Student: The target is bacterial DnaG1.

Target sequence: MPKKFSSQELFELRNFIPVEMLIREQLEMPSKISEGFFRFLCPICNEFQTAINPATNLARCFRCEKNFNTIDLVMTVQRIGFKESVLFLKRLMVKVPNQNKDARQGLQNFIGGIGQTMPGGLG

Starting binder: SLLEIYLDELEAITSYSQENFDAIRKLMRLMFIATEATPFSPELKSQLKTAIGELYEKMYGFFLFGDGDDAELRSIRSDFIAEMRRLLASQ

The two are predicted to dock like this:
């Protein structure tokens, strides 16, 4: 079947729009800093037992034991389909790559996640 | 090349745990970035990025649940590595 969106484009949307920025600024999901960690309200179970992994760009609810990429979050929070969620993110992708206001923060969060002693971090 | 190093690292992952799924996702992001940064022909860049995106699509369910059939995952990964190496050798 022909794909509506290319696999390259979907990869970019899932991996290069920071989920913390998406949660806090674009979806405006309930969130807080607790014990030094960014916590968002899980859109499924309404608990803050959640975290962001900048190295994988995934949001996780530990209660639901479920990971969310950017498309998953938009679909779940906005209660819209896959196509509409991709279009929502494409608008943000045009905006985010040209704006440095969150780029350094996103990079710093990514570096901080890798700073946890990864066994494969040789070199 | 950097891509070849990342492919070797991916090939060395022999079991499928949540930690290893995280490592695979990190490698896919690194391979995509390396492909963008390397002065490949536009056609080769497109083919390499398409292959990376297709791997993600095939592994999406496994990434979501953090668990999977080792034989199926091994086959998906092996096919991807073979395709990437084939594309790189065509240059």
């Amino acid at each position: 079947m022909p794909k509506k969106f290319s696999s390259q484009e979907l990869f970019e949307l899932r991996n290069f729009i920071p989920v913390e920025m998406l949660i806090r600024e674009q979806l405006e999901m309930p969130s807080k800093i607790s014990e030094g960690f960014f916590r968002f309200l899980c859109p499924i179970c309404n608990e803050f037992q959640t975290a962001i992994n900048p190295a994988t760009n995934l949001a996780r609810c530990f209660r639901c034991e479920k990971n969310f990429n950017t498309i998953d979050l938009v679909m779940t929070v906005q209660r819209i389909g896959f196509k509409e969620s991709v279009l929502f993110l494409k608008r943000l992708m045009v905006k985010v790559p040209n704006q440095n206001k969150d780029a350094r923060q996103g990079l710093q969060n990514f570096i901080g996640g890798i700073g946890q002693t990864m066994p494969g971090g040789l070199g | 090349s950097l891509l070849e190093i990342y492919l070797d690292e991916l090939e060395a992952i022999t079991s499928y745990s949540q930690e290893n799924f995280d490592a695979i996702r990190k490698l896919m992001r690194l391979m995509f970035i390396a492909t963008e940064a390397t002065p490949f022909s536009p056609e080769l860049k497109s083919q390499l990025k398409t292959a990376i995106g297709e791997l993600y699509e095939k592994m999406y369910g496994f990434f979501l649940f953090g668990d999977g059939d080792d034989a199926e995952l091994r086959s998906i990964r092996s096919d991807f590595i073979a395709e990437m190496r084939r594309l790189l050798a065509s240059q």

Tutor: All structures and binding changes here are computed rather than measured, reflecting how a model judges each variant's predicted interface.

Student: The binder's Gly53, in helix 3, grazes the target's Ser7 and Phe11. Should I expect leucine in its place to leave binding intact, or change it?

Tutor: Change it, much for the worse, in the prediction. No reliable binding pose emerges. There may be too little room here for a sizeable side chain. The starting binder remains the baseline.

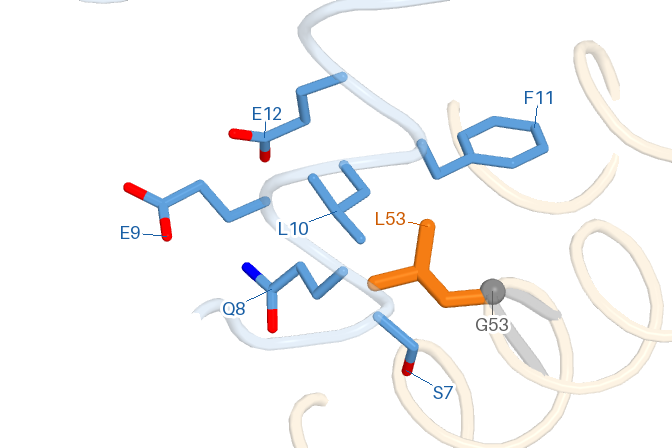
Leucine (orange) in place of binder Gly53 (gray), with target residues in blue, including Ser7 and Phe11. The close-ups each come from a single predicted structure, whose polar contacts are dashed; some don't hold up in repeat predictions, and the text doesn't count them.

Student: The binder's Phe32, in helix 2, rests against the target's Gln8, Phe11, Glu12 and Phe16, and Leu64, in helix 3, against target Lys66. Arginine in place of Phe32 with phenylalanine in place of Leu64: good idea or bad?

Tutor: Bad idea; predicted binding drops sharply, and the binder's placement becomes uncertain. Putting a charge against two aromatic rings could be costly, but either substitution might be responsible.

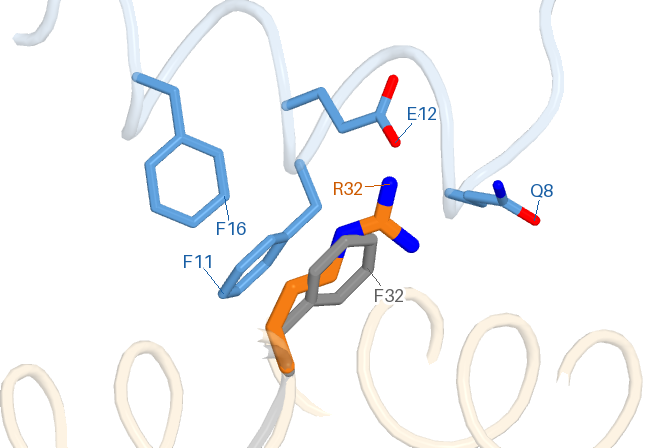
Arginine in place of binder Phe32, with target Gln8, Phe11, Glu12 and Phe16.

Student: Glycine in place of the binder's Glu54, which only brushes target Lys3 and Ser7 from helix 3: keep or toss?

Tutor: Toss; modelled binding is far worse, with no dependable pose. Such faint contacts don't explain that, though glycine's flexibility may destabilize the helix.

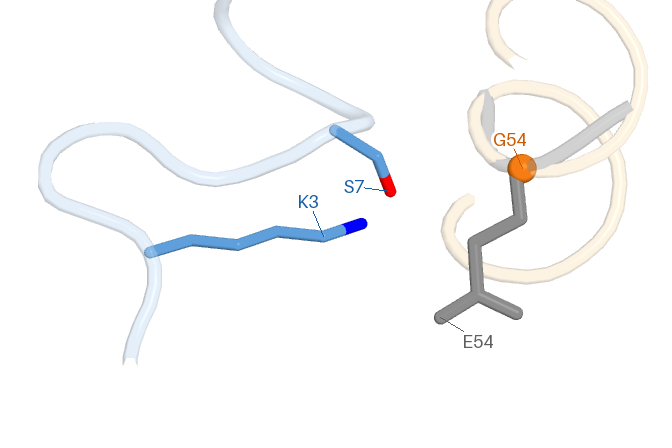
Glycine in place of binder Glu54, with target Lys3 and Ser7.

Student: The binder's Ile33, in helix 2, leans on target Phe16, and its Lys49, in helix 3, on target Gln8. Would tryptophan in place of Ile33 and asparagine in place of Lys49 strengthen the grip?

Tutor: No, the predicted grip is far weaker, and the model cannot place the binder with confidence. Tryptophan may be too bulky, but this trial cannot separate the two effects.

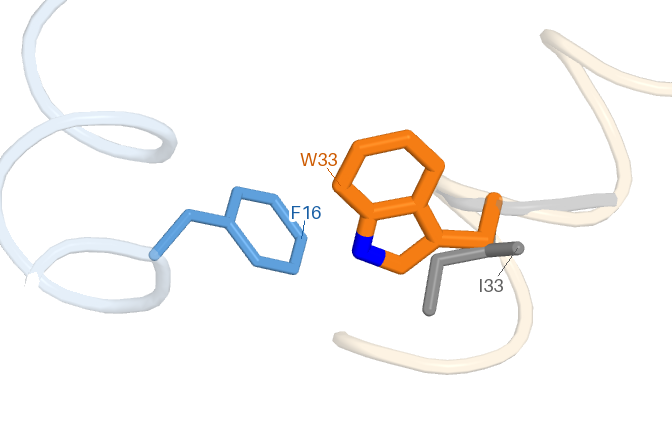
Tryptophan in place of binder Ile33, with target Phe16.

Student: Rate alanine in place of the binder's Leu64, the helix 3 residue against target Lys66: helps, hurts, or neutral?

Tutor: Neutral, as modelled. Ala64 makes a backbone-to-backbone hydrogen bond with target Asn67, which needs no large side chain. Leucine's bulk seems dispensable, but without a gain the baseline keeps Leu64.

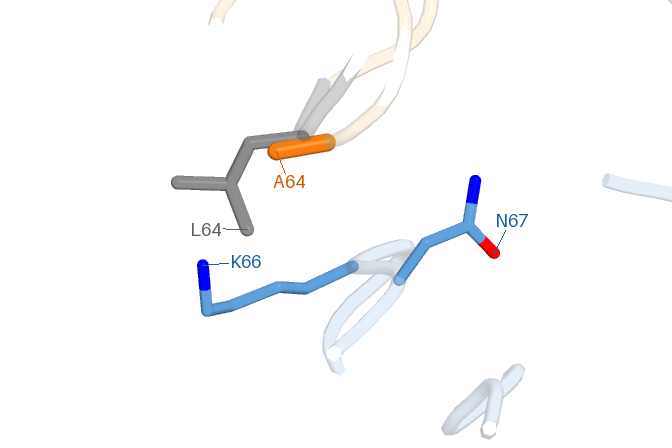
Alanine in place of binder Leu64, with target Lys66 and Asn67.

Student: The binder's Tyr60, in helix 3, lies against target Arg14 and hydrogen-bonds to target Asp72. Should I expect lysine in its place to change binding?

Tutor: Yes, predicted binding becomes far worse, and no trustworthy pose remains. Lysine may bring an unwelcome positive charge near the target's Arg14.

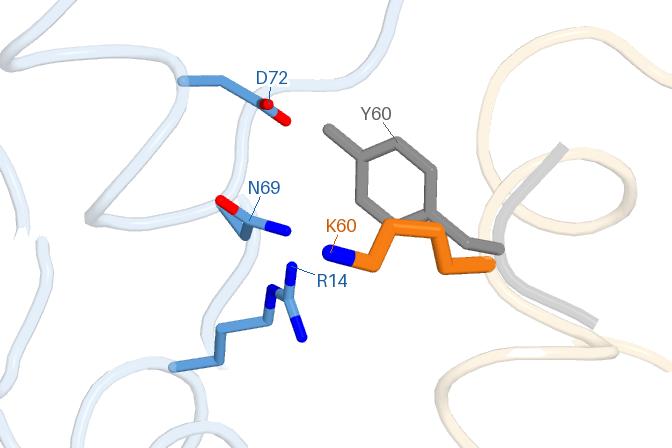
Lysine in place of binder Tyr60, with target Arg14, Asn69 and Asp72.

Student: And phenylalanine in place of that same Tyr60, beside target Arg14 and Asp72: good idea or bad?

Tutor: Bad idea; computed binding drops, though less than with lysine, and the pose is again uncertain. Phenylalanine keeps the ring but lacks the hydroxyl, suggesting that a polar oxygen is useful here.

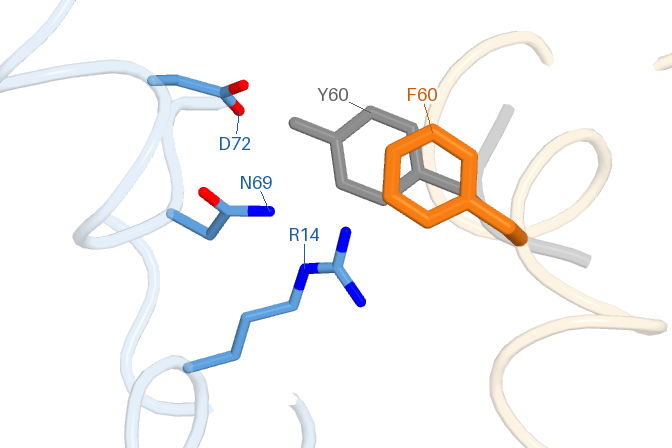
Phenylalanine in place of binder Tyr60, with target Arg14, Asn69 and Asp72.

Student: Asparagine in place of the binder's Gly53, which skims target Ser7 and Phe11: keep or toss?

Tutor: Toss; predicted binding worsens greatly, without a reliable pose. A polar side chain fares as poorly as greasy leucine, which points to size as the problem.

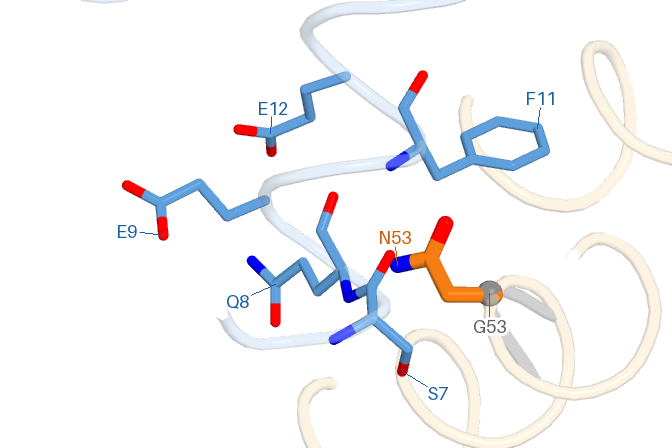
Asparagine in place of binder Gly53, with target Ser7, Gln8 and Phe11.

Student: Would phenylalanine in place of the binder's Ile33, against target Phe16, strengthen the grip?

Tutor: No, the modelled grip weakens severely, leaving the binder's position in doubt. Pairing aromatic rings sounds attractive, but this spot probably fits compact isoleucine better, consistent with the trial that put tryptophan here.

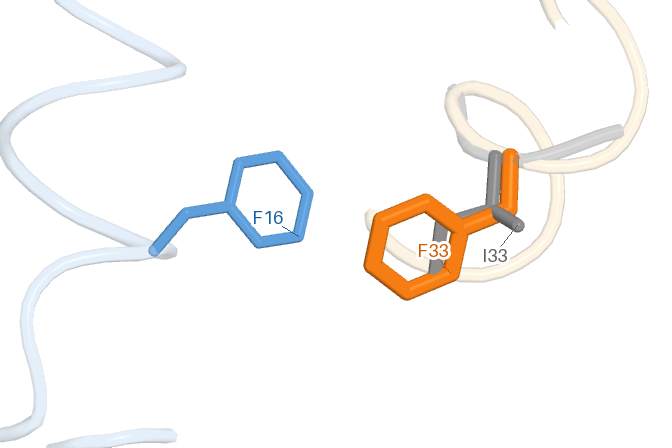
Phenylalanine in place of binder Ile33, with target Phe16.

Student: Rate tryptophan in place of the binder's Phe32, which sits among target Gln8, Phe11, Glu12 and Phe16: helps, hurts, or neutral?

Tutor: It helps predicted binding, and becomes the baseline. Trp32 meets the same residues, perhaps covering them more fully with its larger ring system. The pose also shifts, and the binder's Ser46 and Thr50 gain hydrogen bonds to target Gln8.

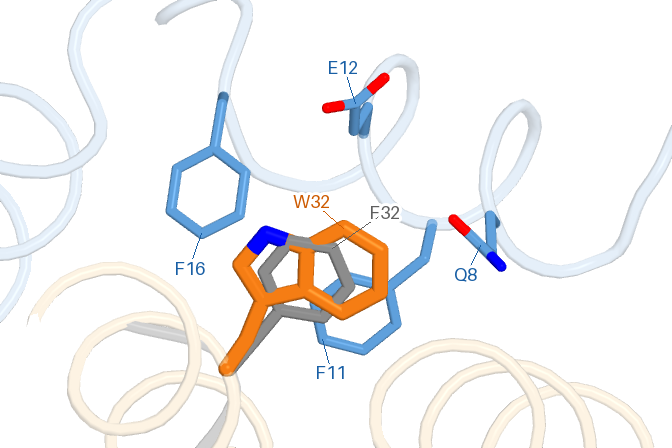
Tryptophan in place of binder Phe32, with target Gln8, Phe11, Glu12 and Phe16.

Student: The binder's Arg29, in helix 2, hydrogen-bonds to the target backbone at Asn15, Pro54 and Ala55, and presses against target Asn15, Ala55 and Thr56. Should I expect leucine in its place to leave binding intact?

Tutor: No, expect a change for the worse. Leu29 contacts target Phe11, Asn15 and Ile111 in a shifted pose, while binder Arg25 picks up hydrogen bonds to target Asn15 and the Ala55 backbone. That apparently cannot replace the bonds leucine's side chain is unable to make. Arg29 stays.

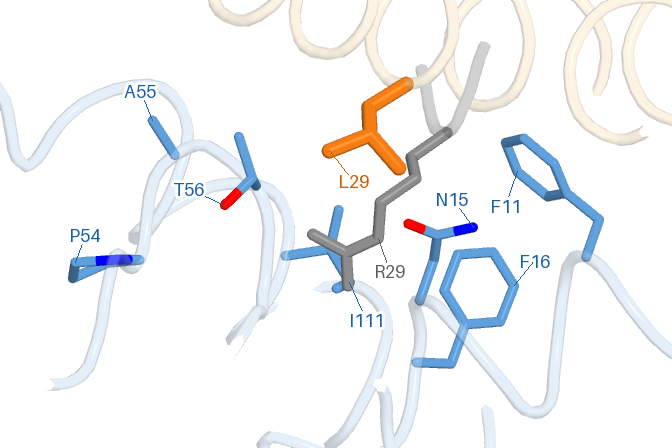
Leucine in place of binder Arg29, with target Phe11, Asn15, Pro54, Ala55 and Ile111.

Student: The binder's Leu30, in helix 2, rests on target Phe110, and its Gly53 just reaches target Ser7 and Phe11. Tyrosine in place of each: good idea or bad?

Tutor: Bad idea; predicted binding falls far below the baseline, with no convincing pose. Crowding at position 53 would fit the earlier trials, though the substitution at 30 may contribute.

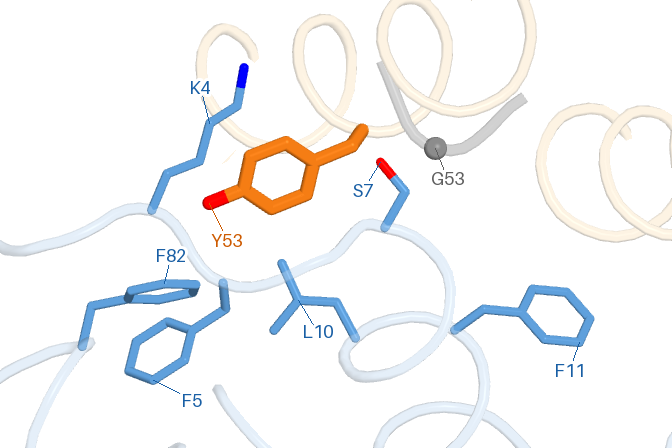
Tyrosine in place of binder Gly53, with target Ser7, Leu10 and Phe11.

Student: In this baseline, binder Tyr60 only brushes target Arg14 and Asn69. Aspartate in its place: keep or toss?

Tutor: Keep; modelled binding improves, giving a new baseline. Asp60 makes only faint contact with target Asn69. The pose shifts, binder Arg29 gains a hydrogen bond to target Asn15, and binder Met28 comes off target Phe11. The direct contact explains little, but a polar, negative side chain may suit the neighborhood of target Arg14.

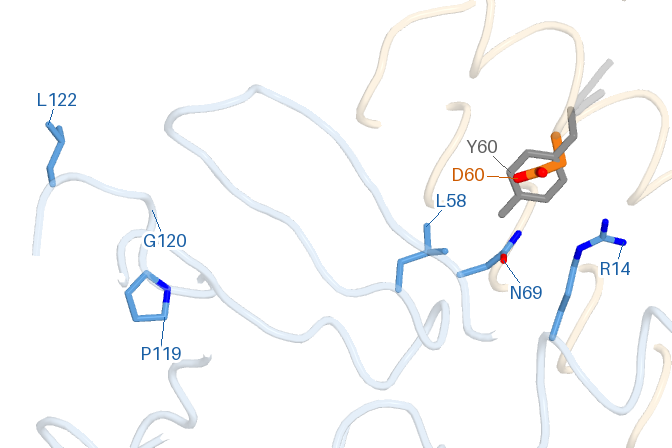
Aspartate in place of binder Tyr60, with target Arg14, Leu58 and Asn69.

Student: Would tyrosine in place of the binder's Arg25, which leans on target Leu58 from helix 2, strengthen the grip?

Tutor: Yes, the predicted grip is far stronger, and Tyr25 joins the baseline. It lies against both Thr56 and Leu58 of the target, whose nonpolar surfaces plausibly suit a ring better than a flexible, charged chain. Elsewhere, hydrogen bonds form from binder Gln18 to target Arg60 and from binder Asp60 to target Asn69.

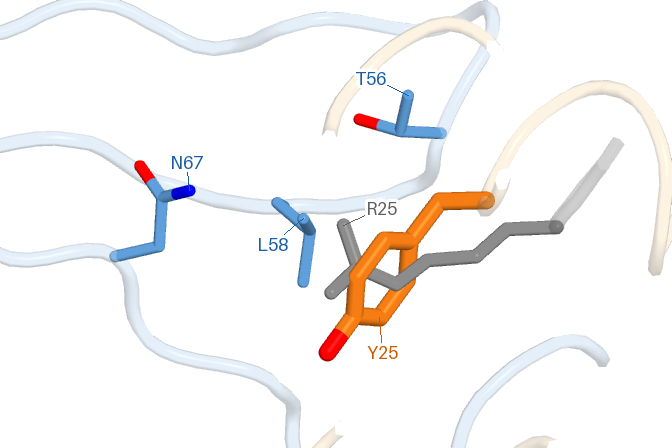
Tyrosine in place of binder Arg25, with target Thr56, Leu58 and Asn67.

Student: In binder helix 2, Phe21 has no lasting target contact, while Lys26 meets target Ala55 and Ile114. Rate glutamate in place of Phe21 with alanine in place of Lys26: helps, hurts, or neutral?

Tutor: Helps, by the prediction, so both enter the baseline. Glu21 hydrogen-bonds to target Asn67, and Ala26 nestles against target Ala55 and Phe110. Binder Leu30 gains contact with that Phe110, while binder Asp60 loses its bond to target Asn69. The new polar bond, snugger packing or both could explain the gain.

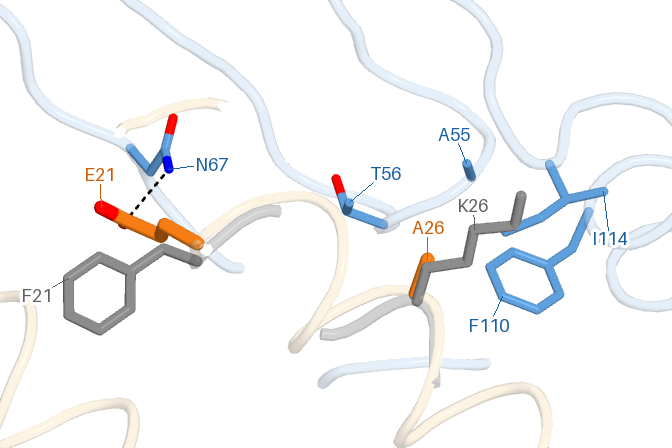
Glutamate in place of binder Phe21 and alanine in place of binder Lys26, with target Ala55, Asn67, Phe110 and Ile114.

Student: The binder's Tyr56, in helix 3, lies across target Phe11 and Arg14. Should I expect threonine in its place to leave binding intact, or change it?

Tutor: Change it, for the worse, as computed. Thr56 reaches only Phe11. Binder Glu57 trades its salt bridge with target Arg14 for one with target Lys3 and a hydrogen bond to target Ser7. Binder Met28 and Thr50 lose their contacts with target Phe11 and Ser7, respectively. The long aromatic side chain probably helps organize this patch, and the baseline keeps it.

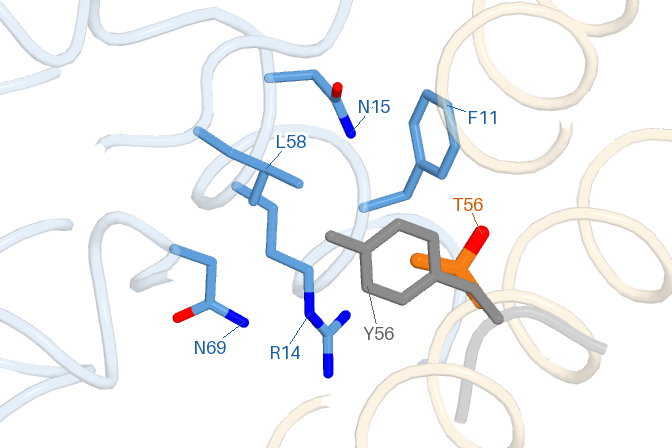
Threonine in place of binder Tyr56, with target Phe11 and Arg14.

Student: Which design ranks best overall?

Tutor: The one carrying Glu21, Tyr25, Ala26, Trp32 and Asp60, predicted to bind far better than the start.

Its sequence: SLLEIYLDELEAITSYSQENEDAIYALMRLMWIATEATPFSPELKSQLKTAIGELYEKMDGFFLFGDGDDAELRSIRSDFIAEMRRLLASQ

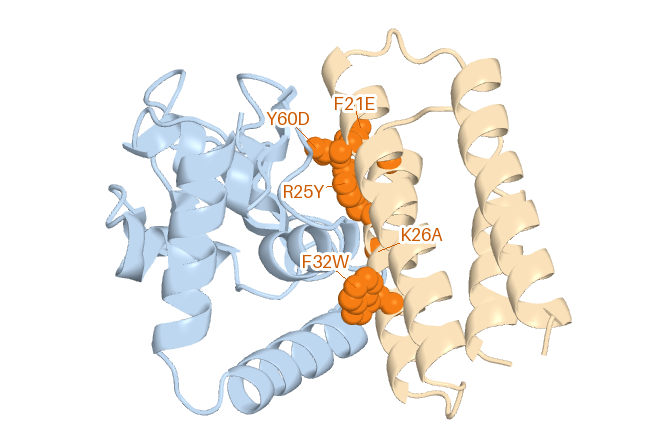
The final complex, with the target pale blue, the binder pale orange and side chains that differ from the start as orange spheres.

Student: What does this target want from a binder?

Tutor: The predictions favor helices 2 and 3 covering the target's Phe11 and Phe16, with large aromatics at binder positions 32 and 56 and a compact hydrophobic residue at 33. They favor tyrosine at 25 against target Thr56 and Leu58, and arginine at 29 to bond with the target backbone. Glutamate at 21 and alanine at 26 are favored as a pair, and aspartate at 60 with Trp32 present. Around these, binder Ser46 and Thr50 hydrogen-bond to target Gln8, and binder Glu57 pairs with target Arg14. Position 64 tolerates alanine.

In the binder, the predictions argue against anything bulky in place of Gly53, glycine at 54, aromatics at 33, lysine or phenylalanine at 60, and shortening Arg29 or Tyr56.